# Changing a minibinder against PurS

Our target is the phosphoribosylformylglycinamidine synthase subunit PurS, from Bacteroidota.

Here is the target's sequence: MKFIAHIDVMPLKELLDPQGKAVQAALKQLGLNQTEDVRIGKHIELTLESADASEARQIAEQACEQLLANPVMEYAHIQIVPAPDSQAS

And here is our starting design, a 70-residue minibinder: GRYVVEINLRFRDKYGELFAVYVRLKDVDGEMSSERAARRIGERALNALIRILEAAGATPDPRRSIRVRQ

This is the structural model for those sequences.
Amino acid sequence: MKFIAHIDVMPLKELLDPQGKAVQAALKQLGLNQTEDVRIGKHIELTLESADASEARQIAEQACEQLLANPVMEYAHIQIVPAPDSQAS
Amino acid sequence: GRYVVEINLRFRDKYGELFAVYVRLKDVDGEMSSERAARRIGERALNALIRILEAAGATPDPRRSIRVRQ
Repeated sequence: MKFIAHIDVMPLKELLDPQGKAVQAALKQLGLNQTEDVRIGKHIELTLESADASEARQIAEQACEQLLANPVMEYAHIQIVPAPDSQAS
Repeated sequence: GRYVVEINLRFRDKYGELFAVYVRLKDVDGEMSSERAARRIGERALNALIRILEAAGATPDPRRSIRVRQ
């Protein structure tokens, strides 16, 4: 079956995110003082072939650990969905 | 209870690369005291964010969400 891994690679919350801070400041200047946090990162989509969603997640997690995220600076959030034209029968 | 709004958007930069934006909104002075009021502020923030990033050369991707929670 085919799956899509939607992966957000975001700066660690403890680290400065200057782009996020600039956007937060801009939103506040427009009167949106409710803006508590803005984070800017990468969005990556992988199309995966696997037996099920659990295997697809394991493949995506390994890709994040080995390549897609730098654990010193970033964390990854992964969401697995079936590919739009994937059919069980 | 007090509401929190989380917004997730994706954009393409001027090189065609996808990037992710996360925004968290927290109530100030009771302006987000109902789910409807919180959603309206979330939509206002979403629209403002699109304008800011379009002016900086980014193109919004249709995959976006506004989640309102307590």

Every structure comes from a model, and every binding effect is predicted from those structures rather than measured.

## Round 1: R10Y + L25R

The predicted binding verdict on R10Y + L25R is much worse, so the starting design remains our best so far, the incumbent. On the binder's first strand, Y10 trades a salt bridge with target D8 for a hydrogen bond. On its second strand, R25 still lies against target Q34 and T35 and adds a hydrogen bond to Q34. But binder K26, M32 and I41 all lose hold of that glutamine, suggesting that the long, charged arginine disrupts a snug corner.

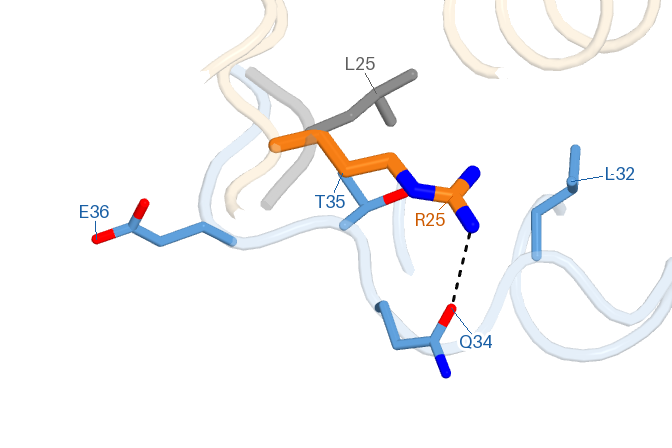
Here is L25R beside target L32, Q34, T35 and E36, with the old side chain gray, the new one orange and the target's residues blue. Here and below, any dashes link polar atoms that lie close in one sampled model; the text goes by what most predictions agree on, which may be fewer bonds.

## Round 2: K26T + R44Q

We flag K26T + R44Q as probably indistinguishable from the incumbent in predicted binding. On the second strand, T26 keeps the backbone hydrogen bond to target Q34 and adds a hydrogen bond to target E36. On the binder's helix, Q44 only grazes target L32, where arginine rested against it. A small gain may offset a small loss, and we keep neither change.

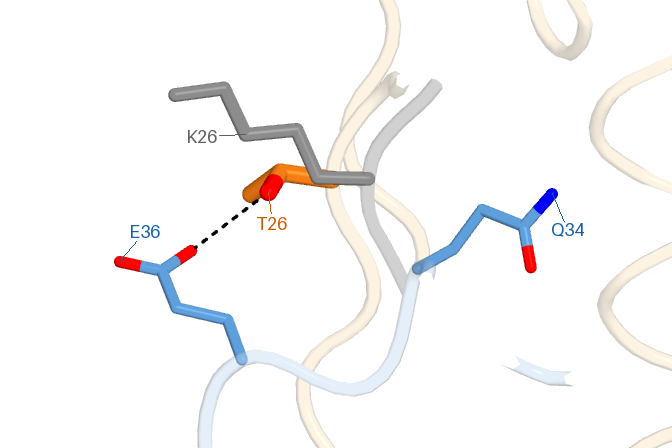
We see K26T with target Q34 and E36.

## Round 3: L18F + M32V

Following L18F + M32V, the binder is expected to bind about as tightly as the incumbent, which stays. The larger F18, on the second strand, touches target E45 as well as H43, and binder R24 gains a salt bridge to target D37. Meanwhile the shortened loop residue V32 lets go of target Q34, as does binder I41, so the effects may cancel.

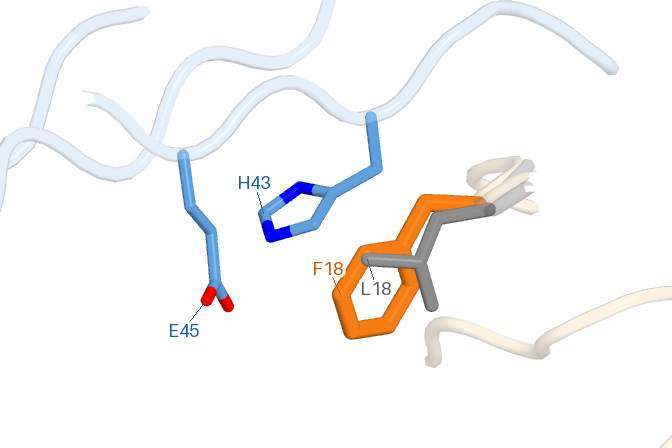
This is L18F next to target H43 and E45.

## Round 4: F19D + I52F

For F19D + I52F, the verdict is far weaker predicted binding, and we drop both. The model cannot place this binder reliably, so we have only the old contacts to reason from. Binder F19 skims target residues 40 to 43, while I52, on the helix, nestles against target A26, L27 and L30. A charge at 19 might destabilize the second strand, or a ring at 52 might crowd that hydrophobic patch.

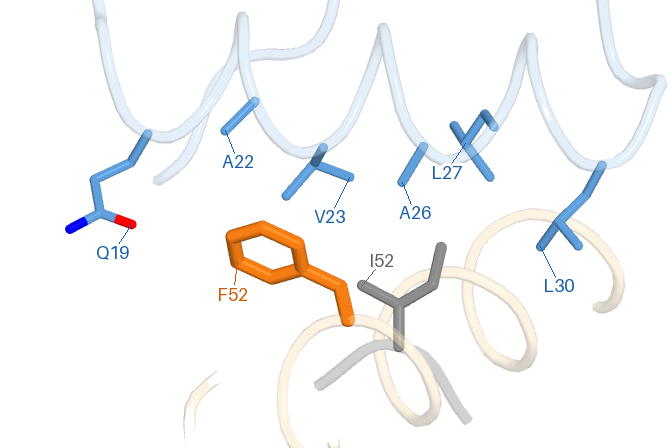
I52F appears among target residues including V23, A26, L27 and L30.

## Round 5: A45L + I52D

A45L + I52D gets flagged as probably looser in the model, and the incumbent stands. D52 makes no lasting contact with the patch that isoleucine covered, as we might expect of a charge facing nonpolar side chains. L45, though bigger than alanine, hardly reaches target L32, and binder R44 loses that leucine too. The helix seems less well seated, though we cannot divide the blame.

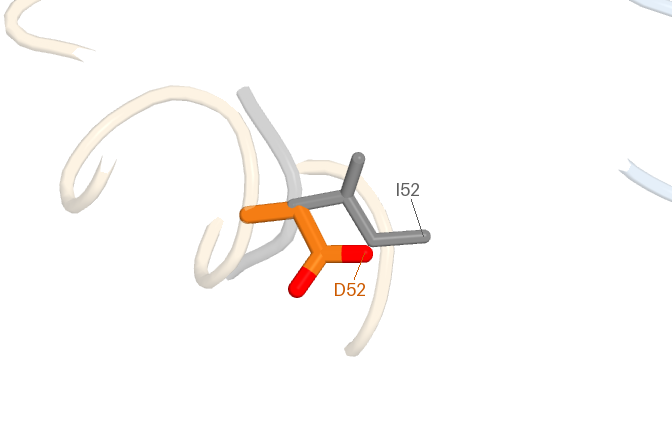
I52D is shown with the old binder laid onto the new pose and no target residue near enough to draw.

## Round 6: R10Y + L18Q

Following R10Y + L18Q, the binder is predicted to bind more tightly, and it becomes the incumbent. Y10 again replaces the salt bridge to target D8 with a hydrogen bond, laying its ring against D8 and H43. Q18 keeps leucine's contact with target H43 and adds a backbone hydrogen bond to it, extending the pairing between binder and target strands. Binder R24 also gains a salt bridge to target D37.

Remember that round 1 included R10Y too. That makes L25R the likelier cause of the earlier loss.

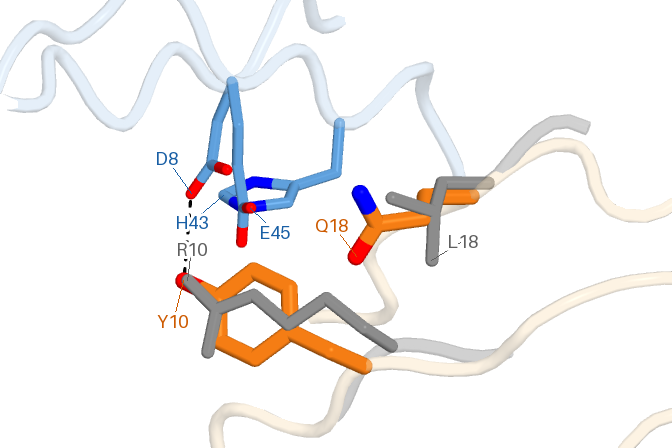
Here are R10Y and L18Q with target D8, H43 and E45.

## Round 7: R44T + L49A

The computed verdict on R44T + L49A is steady binding, so neither is carried forward. Both shorten side chains on the binder's helix. T44 still meets target L32, while A49 nearly loses leucine's contact with target L27, and binder F19 settles against target I40. Apparently neither long side chain is essential.

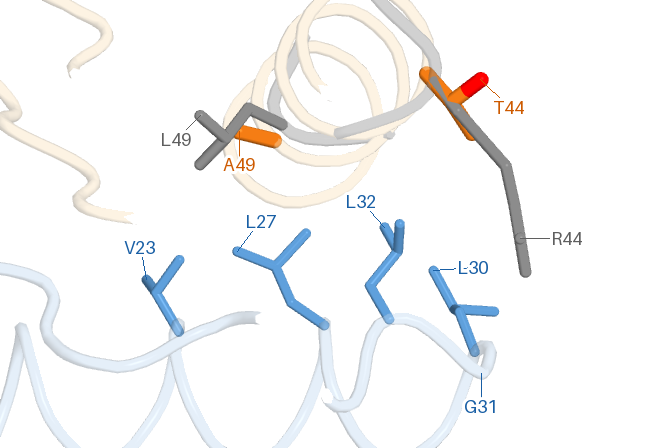
R44T and L49A are drawn with target V23, L27, L30, G31 and L32.

## Round 8: A20Y + V28T

We flag A20Y + V28T as probably weaker in predicted binding, and keep the incumbent. On the second strand, Y20 preserves alanine's backbone bond to target G41 and its contact with D8, and also reaches target M10. However, binder Y10 no longer rests against D8, so the two rings may compete for room. In the loop, T28 only brushes target Q34, where valine sat closely, and that could contribute too.

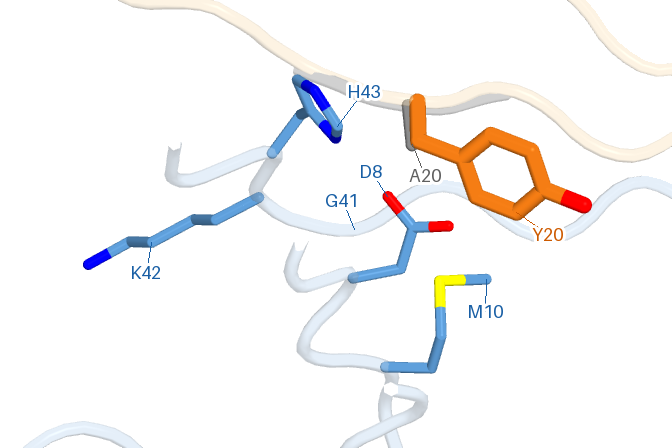
This view shows A20Y with target D8, M10, G41, K42 and H43.

## Round 9: Y15A + L49A

With Y15A + L49A, the binder is expected to hold the target more tightly, and both changes join the incumbent. Loop position 15 has no stable target contact before or after, and A49 again largely gives up target L27. Elsewhere, binder Y22 shifts its ring from target R39 to D8 and M10, hydrogen bonding to D8, while binder R24 loses its salt bridge to target D37.

Contacts at the changed positions don't explain the gain. Since L49A brought no advantage alongside R44T, we might suspect an indirect effect of Y15A, but it isn't isolated here.

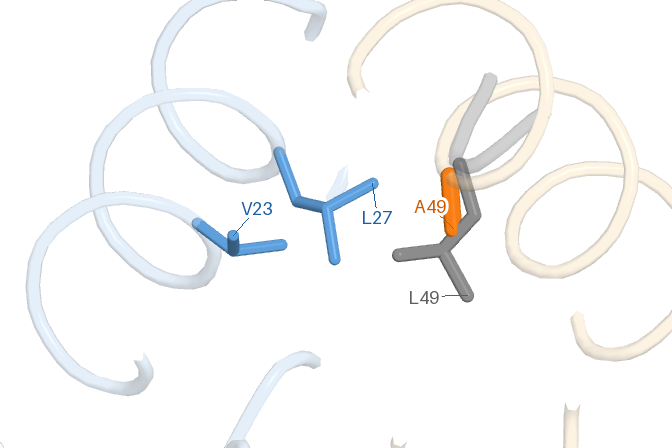
We see L49A opposite target V23 and L27.

## Round 10: Y10H + R24E

The verdict on Y10H + R24E is that modelled binding worsens, so we keep neither. H10 still touches target D8 and H43, now hydrogen bonding to both. On the second strand, E24 retains the backbone bonds to target E36 and D37 but swaps a salt bridge with E36 for one with target K13. Placing an acid beside those acidic residues is plausibly unfavorable. Binder Y22 also retreats from target D8 and M10 to R39.

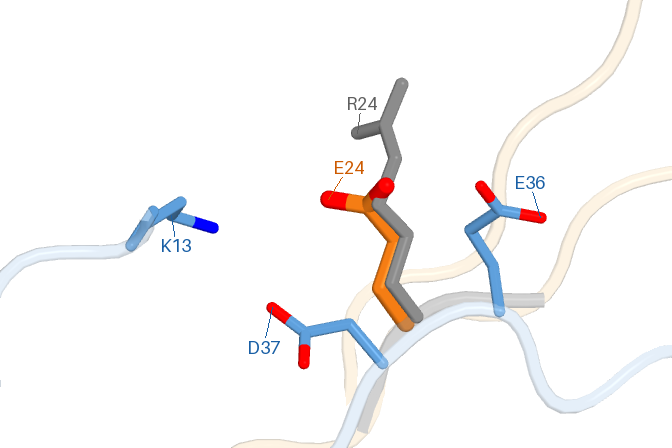
Here R24E sits beside target K13, E36 and D37.

## Round 11: Q18P + A20Y

Q18P + A20Y is flagged as probably looser in the prediction, leaving the incumbent in place. P18 keeps the backbone bond to target H43, presumably through its carbonyl, since proline has no amide hydrogen. Y20 again reaches target M10, while binder Y10 and Y22 both lose their hydrogen bonds to target D8. Both designs with A20Y disturb Y10, which strengthens the case for crowding.

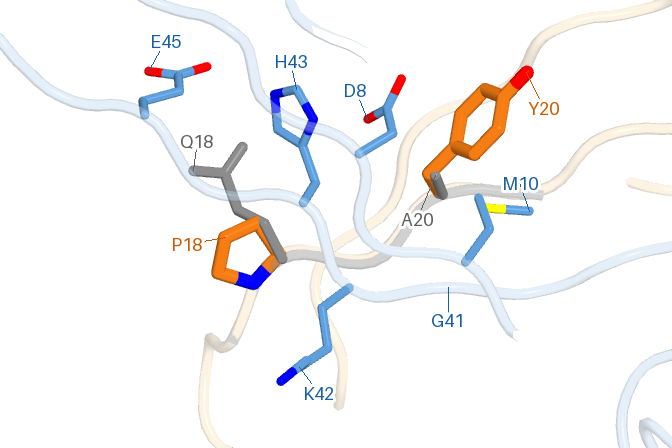
A20Y and Q18P appear with target residues including D8, M10, G41 and H43.

## Round 12: Y10W + R67Q

Following Y10W + R67Q, the binder is predicted to bind less tightly, and we discard the pair. W10 keeps tyrosine's contacts and adds a hydrogen bond to target H43, yet binder Y22 leaves target D8 and M10. On the third strand, Q67 loses only a glancing contact with target Q79. Tryptophan, like histidine, may suit the arrangement around D8 less well than tyrosine, though neither is tested alone.

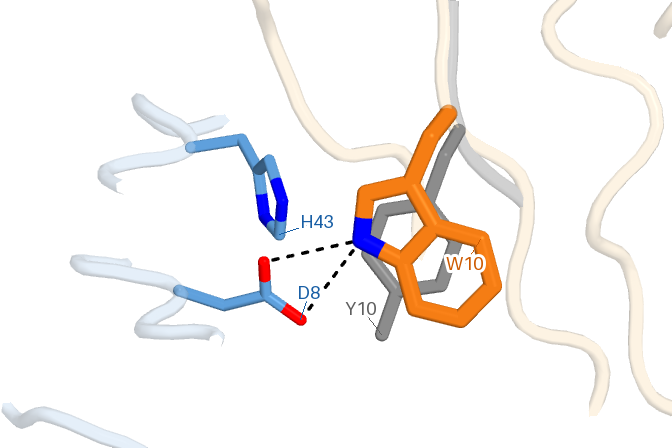
This is Y10W against target D8 and H43.

## Round 13: R24P + A45V

For R24P + A45V, the computed binding verdict is much worse, and the incumbent holds. P24 loses the salt bridge to target E36 and the backbone bond to target D37. Proline cannot donate a backbone hydrogen bond, so it likely interrupts the strand pairing here. Binder Y22 again leaves target D8 and M10. On the helix, V45 keeps alanine's contact with target L32 and also reaches L27.

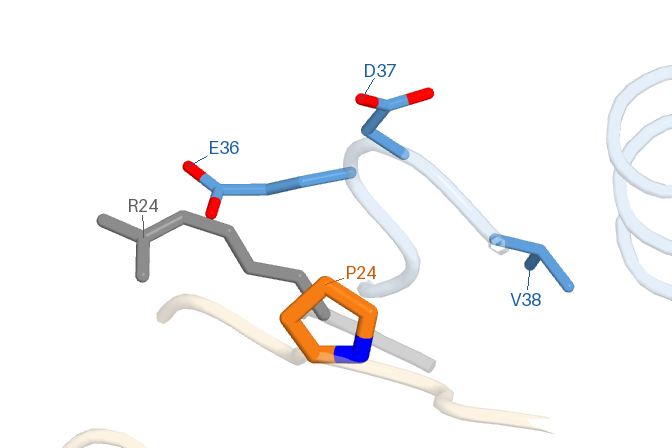
R24P is shown alongside target E36, D37 and V38.

## Round 14: Q18S + A45V

We flag Q18S + A45V as probably level with the incumbent in predicted binding, and adopt neither. S18 keeps both the contact and the backbone bond with target H43, so glutamine's length seems dispensable. V45 again touches target L27 and L32, while binder R63 loses a hydrogen bond to target H6. Because A45V is tolerated here, R24P probably accounts for the previous round's large loss.

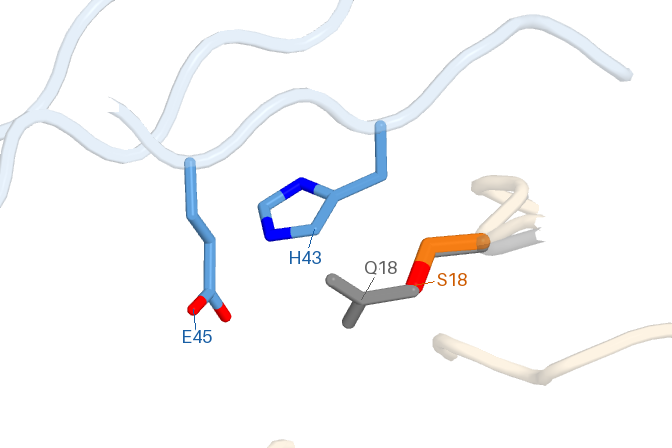
Here is Q18S with target H43 and E45.

## Round 15: K26R + E31A

After K26R + E31A, the binder is expected to bind about as tightly as the incumbent, which we retain. R26 keeps the backbone bond to target Q34 and adds a salt bridge to target E36, and binder R24 regains one with target D37. In the loop, A31 gives up glutamate's hydrogen bond to target Q34. Either these effects balance, or such polar contacts are worth little in competition with water.

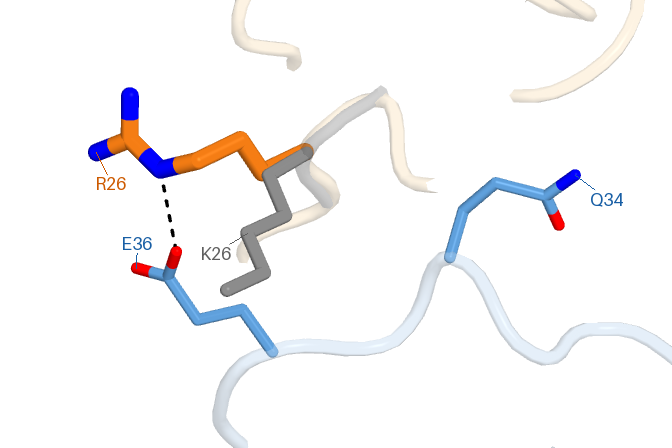
We see K26R near target Q34 and E36.

## Round 16: Y10R + Q18R

The predicted binding verdict on Y10R + Q18R is far worse, so both are dropped. R10 restores the salt bridge to target D8, and R18 forms one with target E45. But the ring against D8 is gone, position 18 loses its backbone bond to target H43, and binder Y22 leaves target D8 and M10. Pairing charges apparently cannot make up for that lost fit.

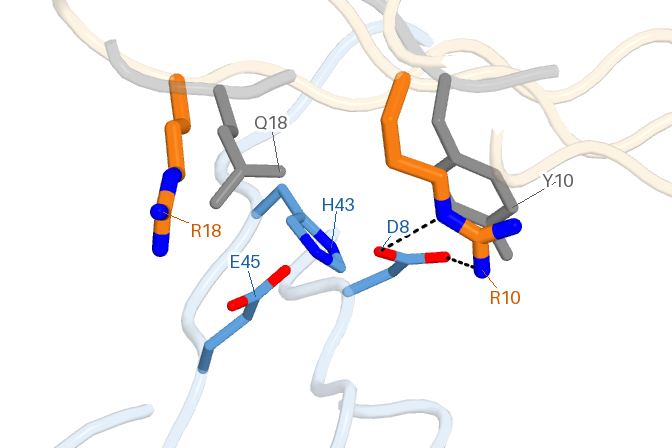
Q18R and Y10R are drawn with target D8, H43 and E45.

## The final design: R10Y + Y15A + L18Q + L49A

Our overall best comes from round 9. Its interface is modelled with confidence, and it is predicted to bind far better than the start.

Here is its sequence: GRYVVEINLYFRDKAGEQFAVYVRLKDVDGEMSSERAARRIGERALNAAIRILEAAGATPDPRRSIRVRQ

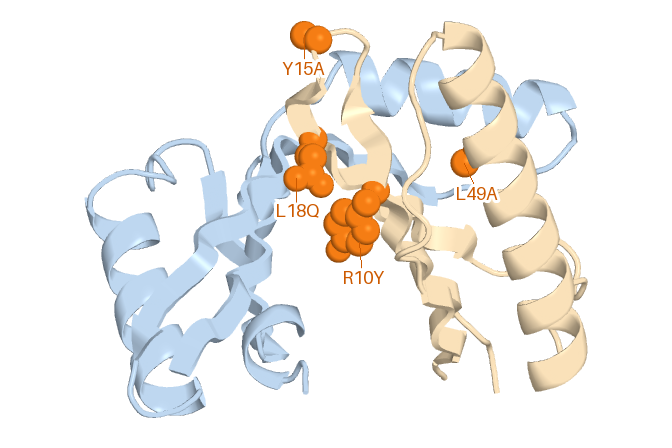
The whole final complex shows the target in pale blue, the binder in pale orange and the side chains that differ from the start as orange spheres.

So what does this target want? The predictions favor a binder strand, from 18 to 26, whose backbone pairs with the target from H43 back to Q34. Glutamine or serine serves at binder position 18, and arginine at 24 complements target E36. Around target D8, they favor binder tyrosines at 10 and 22, with a small alanine at 20 apparently leaving them room.

They also favor keeping hydrophobic binder residues in place: L25 by target Q34 and T35, and I52 on target A26, L27 and L30. Binder positions 26, 31 and 44 look forgiving, and alanines at 15 and 49 help as a pair.

Because the changes come in pairs, our warnings are inferences. In the binder, the predictions argue against proline or an acid at 24, arginine at 25 or at 10 and 18 together, tyrosine at 20, and aspartate at 52, as well as F19D + I52F. Above all, they discourage giving up backbone pairing and close packing for an extra salt bridge.